Side-chain swaps in a nanobody designed against a LigA domain protein

The target was the extradiol ring-cleavage dioxygenase LigAB LigA subunit domain-containing protein from Chloroflexota.

Target sequence, possibly a single domain of the protein: MGIAEIEMFLRRLITDEDWRRRLLANPHAVLAEAGLTAAERWAVLEALWDSDERGRDFLLLLRTRLALVGVPVGQLPAELFPPQGDE

Starting nanobody, numbered sequentially rather than by an antibody scheme: QVQLVESGGGLVQAGGSLRLSCVVSGSVSNTLGTGWYRQAPGKQRELVAAILPEGDTHYVDSVKGRFTISKDNAKKTVYLQMNSLKPEDTADYFCNLMYLRGGLRKVWGQGTQVTVSS

All structures and binding effects described here were inferred by computation, not observed in experiments.

The first mutant combined L52F, E54H and D56L in the nanobody's CDR2, and it was expected to hurt binding. The larger F52 kept leucine's contacts with target A38 and R41 and also reached H28 and W42. However, binder E54 and D56 had both formed salt bridges with target R41, whereas H54 made no steady contact and L56 only rested against target A38. The extra packing probably could not repay the lost charge pairing. The starting design remained the parent sequence, the best so far and the base for the next swaps.

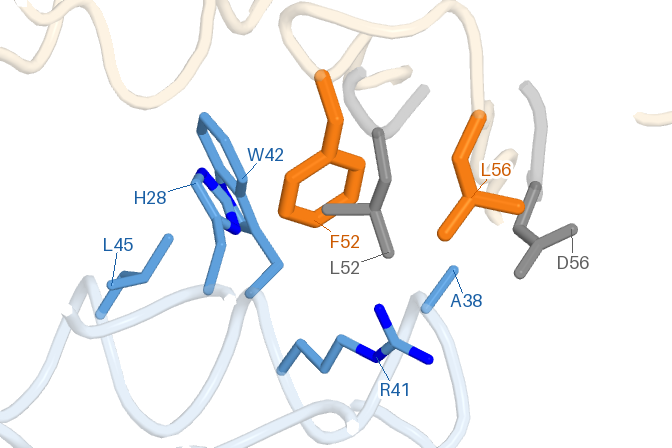
L52F and D56L beside target H28, A38, R41, W42 and L45, with old side chains in gray, new ones in orange and target residues in blue. Each close-up shows one of several predicted models, with close polar atoms joined by dashes; a bond that most other predictions lack is treated as absent in the text.

Pairing G33R in CDR1 with L52W was expected to hurt badly. Binder G33 had only grazed target W42, while L52 lay against target A38 and R41. The mutant could not be placed on the target with confidence, so crowding by the bulky replacements was only a plausible guess.

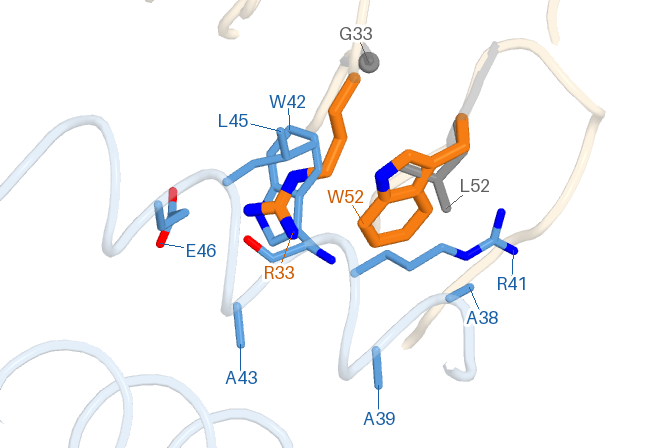
L52W and G33R, overlaid on the parent pose near target A38, R41, W42 and L45.

L52R on its own was also expected to hurt a great deal, and it gave no reliable binding geometry. The swap put a positive charge where leucine had touched target A38 and the positively charged R41, so repulsion and lost nonpolar packing were likely causes.

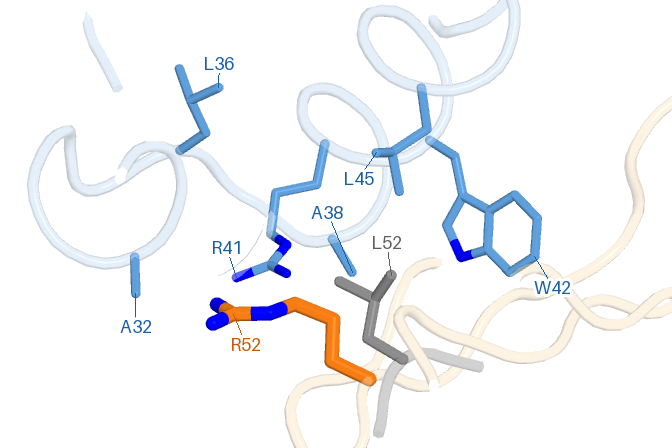
L52R with target A38, R41, W42 and L45.

Next came E54D in CDR2, a swap expected to help. Aspartate kept the salt bridge that glutamate had made with target R41 and added a contact with target H28. Being shorter by a methylene, it may have held the same charge in a snugger, less mobile position. D54 became part of the parent sequence.

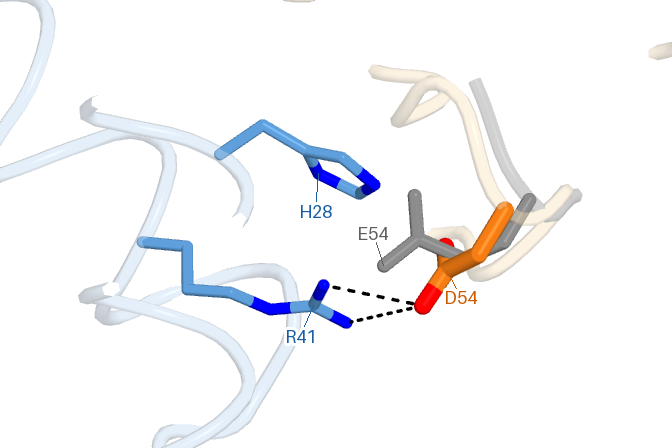
E54D with target H28 and R41.

A mutant carrying H58Y in CDR2 with L104I and K106V in CDR3 was expected to help binding. Y58 covered the same nonpolar target patch as histidine had, made of A38, A39 and V69. I104 held on to target L48 and W49 and extended to P27. V106 stayed on target W49 but gave up lysine's salt bridge to target E46, a residue that binder M98 now touched. A better hydrophobic fit was a reasonable explanation, although no single swap could be credited. All three entered the parent sequence.

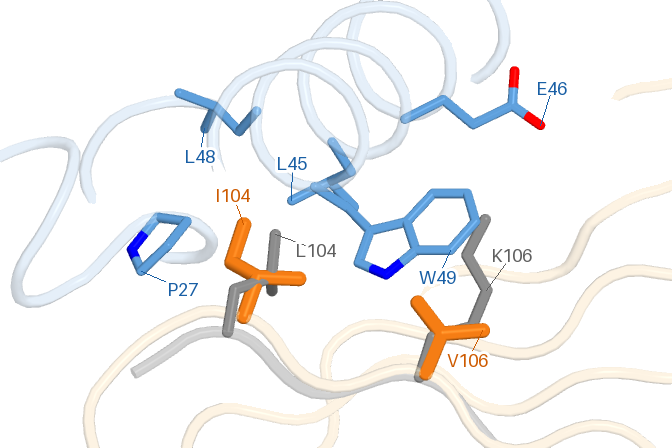
L104I and K106V with target P27, L45, E46, L48 and W49.

With L52I, the expected effect was to hurt binding. In the parent sequence L52 now lay against target A38, R41 and W42. Isoleucine lost W42, and the salt bridge from binder D56 to target R41 disappeared as well, although binder I104 picked up target L45. Since the two side chains are isomers, this site appeared sensitive to shape, with branching near the backbone a poorer fit.

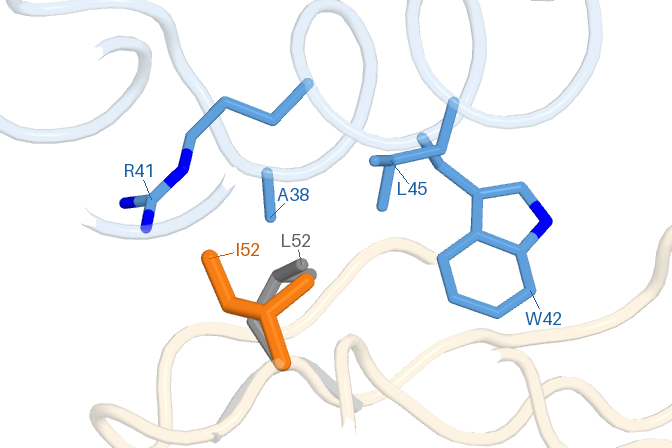
L52I with target A38, R41, W42 and L45.

Together, A50S and D56W in CDR2 and N96V in CDR3 were expected to hurt severely. S50 still touched target W42, and V96 packed against that ring where asparagine had only brushed it. W56, though, hardly reached target A38 and R41 and could not replace aspartate's salt bridge. That loss was a likely contributor, perhaps along with a polar serine beside the ring, but the swaps were not tested separately.

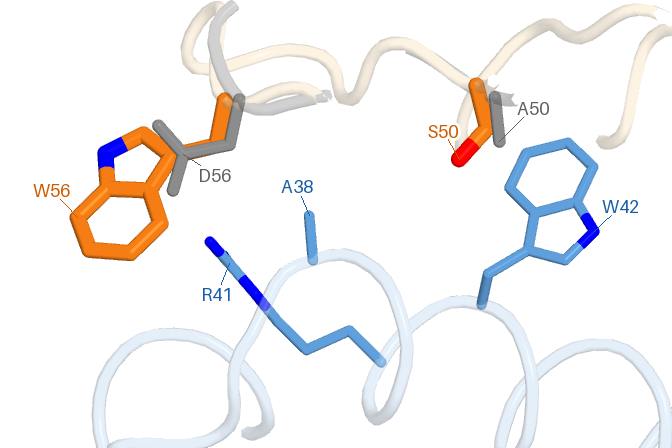
D56W and A50S with target A38, R41 and W42.

The single swap L52K was expected to hurt sharply. Leucine's packing on target A38, R41 and W42 gave way to a complex that could not be modelled with confidence. As with arginine, a positive side chain seemed ill suited to a largely nonpolar site next to target R41.

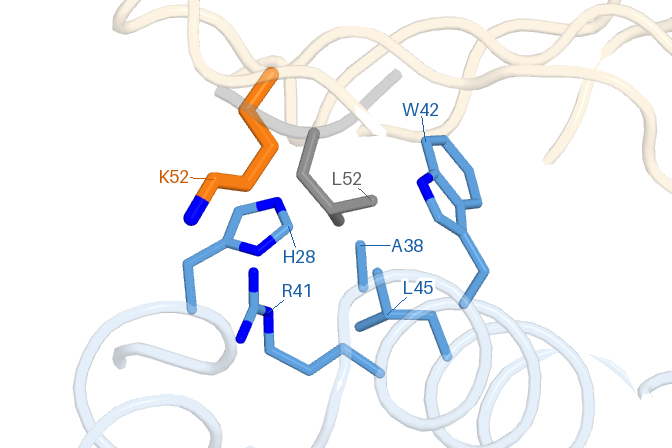
L52K with target H28, A38, R41, W42 and L45.

Another mutant joined P53G in CDR2 to V106D, and this was expected to hurt considerably. Glycine lost proline's contact with target H28 and may have loosened the loop. D106 stayed against target W49 and even formed a hydrogen bond to it, but it brought a negative charge to a position from which lysine had reached the acidic target E46. Either swap could have been responsible.

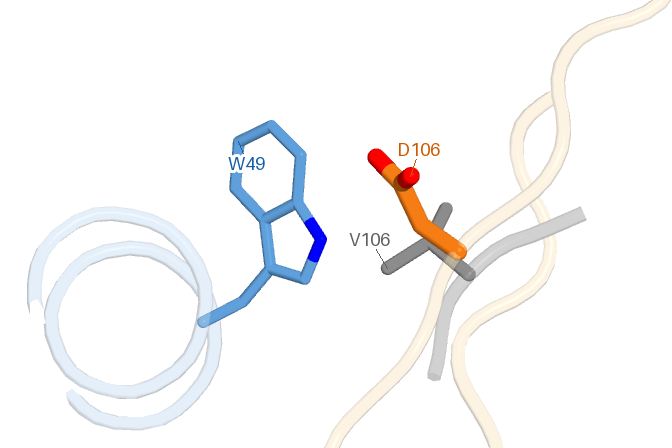
V106D with target W49.

When L32V in CDR1 was combined with A50V and N96S, the result was expected to hurt. The shorter V32 kept target P27 and L45 but no longer reached H28. V50 touched target W42 as alanine had, and S96 remained as marginal there as asparagine. Reduced reach at binder position 32 was the clearest loss, though not a proven cause.

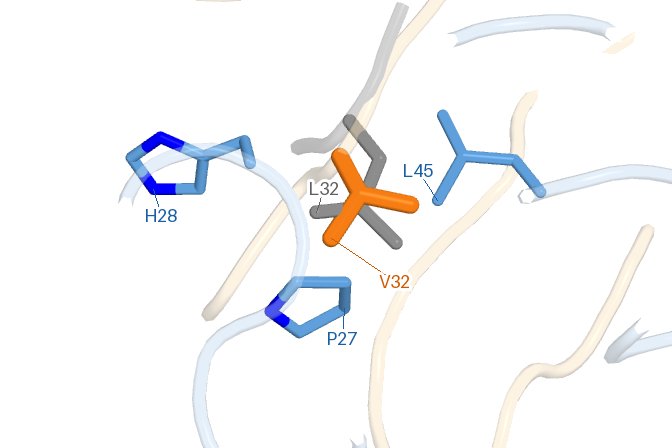
L32V with target P27, H28 and L45.

G33Y, Y58T and I104D were expected to hurt as a set. Unlike glycine, Y33 packed against target H28, W42 and L45, with a hydrogen bond to H28, but its binder neighbour L32 came away from target P27 and L45. T58 kept target A38 and A39 while losing V69. D104 left target P27 and L48 and only skimmed W49, as might be anticipated for a charge on a greasy surface. These losses apparently outweighed what the tyrosine added.

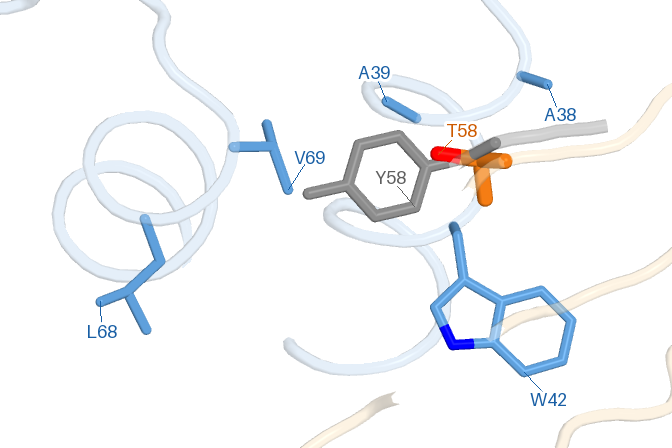
Y58T with target A38, A39, W42, L68 and V69.

Swapping in G33D and G35M in CDR1, along with V106Y, was expected to hurt greatly. Both glycines had been in faint contact with target W42, and V106 had rested on target W49. No dependable pose emerged to show new contacts. There may have been too little room for these side chains near W42, but the tyrosine could not be cleared of blame.

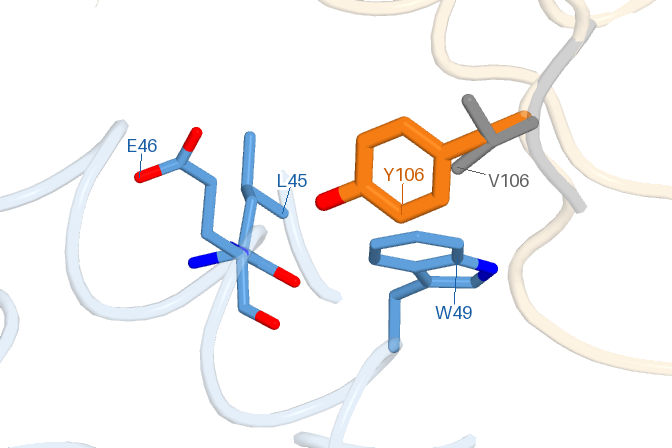
V106Y, overlaid on the parent pose near target L45, E46 and W49.

T34S in CDR1 with L100F in CDR3 was expected to make little difference. S34, like threonine, scarcely met target W42. F100 kept leucine's contact with target P27 and spread onto L24 and A25, yet the wider footprint brought no clear predicted gain, for reasons the contacts did not reveal. The parent sequence stayed as it was.

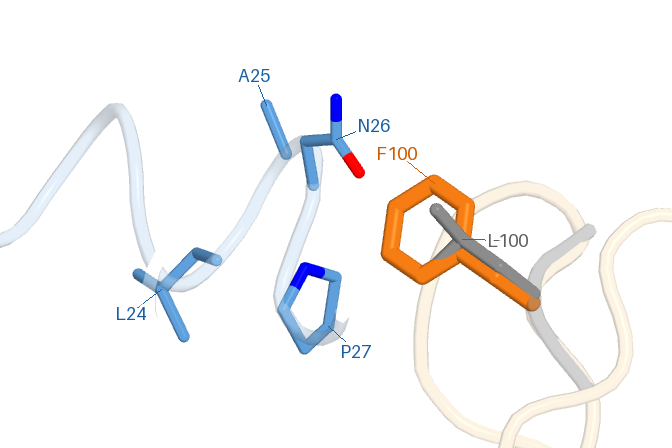
L100F with target L24, A25, N26 and P27.

The combination of T34G, L52E and I104L was expected to hurt. E52 formed a salt bridge with target R41, but leucine's packing was gone, binder D54 lost its own bridge to R41, and binder P53 left target H28. The new acid thus seemed to displace an existing partner of the arginine. Meanwhile L104 retained target L48 and W49 without isoleucine's reach to P27, and G34 remained peripheral.

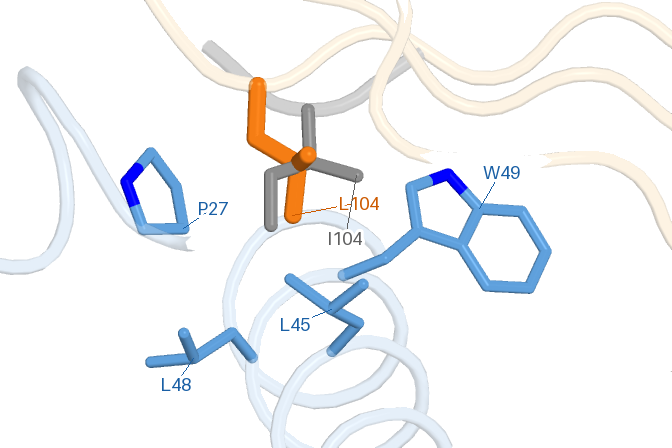
I104L with target P27, L45, L48 and W49.

A mutant with P53K, M98I and V106K was expected to leave binding about the same. K53 touched target H28 as proline had, and I98 in CDR3 matched methionine's contacts with target W42, L45 and E46. K106 stayed on target W49 and restored the salt bridge to E46, but it also came close to the like charge of target R65. That repulsion may have offset the gains, which included a hydrogen bond from binder Y58 to the backbone of target V69. These swaps were not kept.

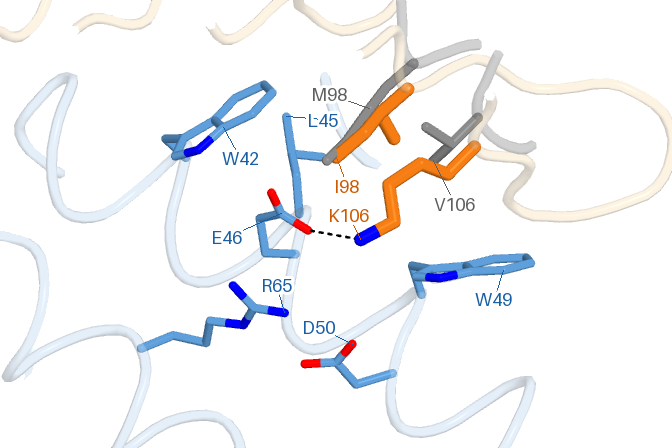
M98I and V106K with target W42, L45, E46, W49 and R65.

P53R together with V106L was expected to help. The partners did not change, with R53 lying against target H28 and L106 against target W49, so the contacts alone did not explain the gain. Leucine may have covered the tryptophan more fully than valine, or arginine may have fitted better along the histidine ring. Both swaps passed into the parent sequence.

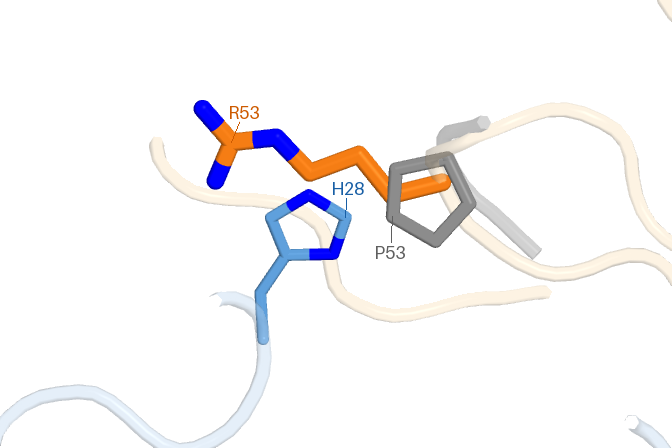
P53R with target H28.

Tried alone, G35L was expected to hurt heavily, and the nanobody no longer had a convincing placement on the target. Glycine had made only glancing contact with target W42, so its value probably lay in the space it left for that ring. The earlier mutant containing G35M fitted the same reading.

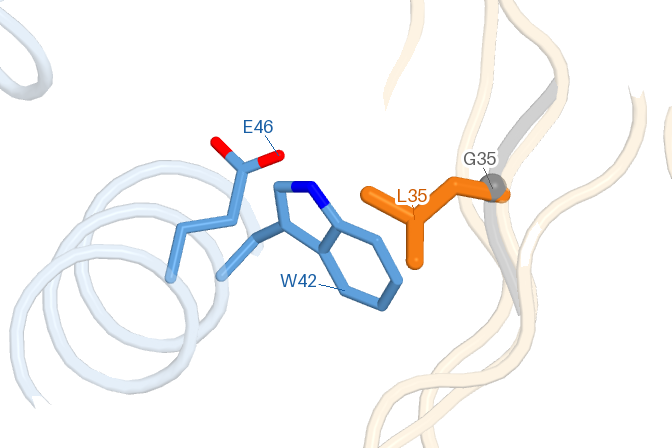
G35L, overlaid on the parent pose near target W42 and E46.

For G33P, the expectation was that it would hurt binding substantially. Proline packed against target W42 and L45, where glycine had offered almost nothing, but binder L32 lost its hold on target P27, H28 and L45. The rigid ring probably reshaped CDR1 or displaced its neighbour, much as tyrosine had appeared to do.

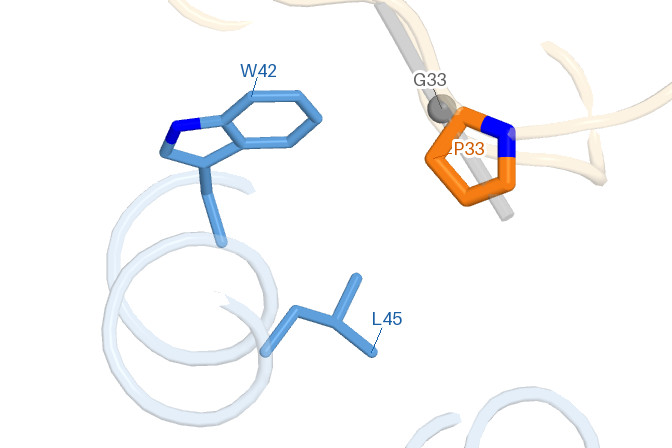
G33P with target W42 and L45.

The best design overall differed from the start by P53R, E54D, H58Y, L104I and K106L, the last by way of valine. Together these swaps were expected to help binding greatly, although confidence in the modelled interface was only moderate.

Final nanobody sequence: QVQLVESGGGLVQAGGSLRLSCVVSGSVSNTLGTGWYRQAPGKQRELVAAILRDGDTYYVDSVKGRFTISKDNAKKTVYLQMNSLKPEDTADYFCNLMYLRGGIRLVWGQGTQVTVSS

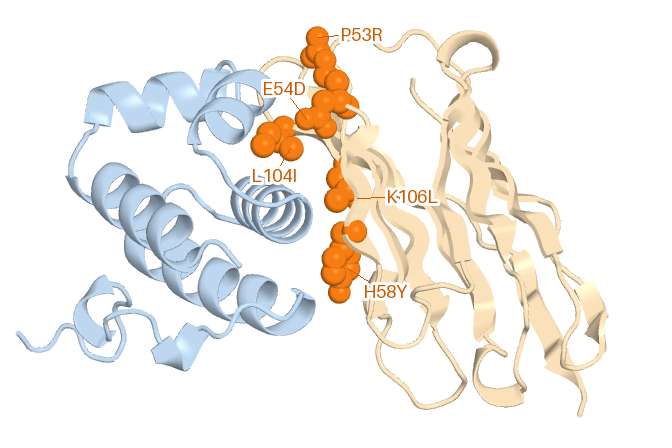
The whole final complex, with the target in pale blue, the binder in pale orange and side chains that differ from the start as orange spheres.

Overall, the predictions favored a binder that surrounded target W42 with nonpolar side chains and met target R41 with acids. Binder L47, A50, L52 and M98 packed around the tryptophan, and framework Y37 formed hydrogen bonds to target W42 and E46. Aspartates at binder positions 54 and 56 paired with the arginine. Position 52 touched both of these key target residues, and no mutant that replaced its leucine did as well.

Around that core, the predictions favored binder L32 against target P27, H28 and L45, and Y58 over target A38, A39 and V69. They also preferred aliphatic residues at binder positions 104 and 106 against target W49, with R53 beside target H28, although these preferences came from combined swaps. They disfavored positive charge at binder position 52 and replacement of the glycines at 33 and 35. Less certainly, they disfavored removing the acids at 54 and 56 or adding acids at 104 and 106. New contacts often brought no predicted benefit when they came at the cost of the salt bridges to target R41 or the packing of binder L32.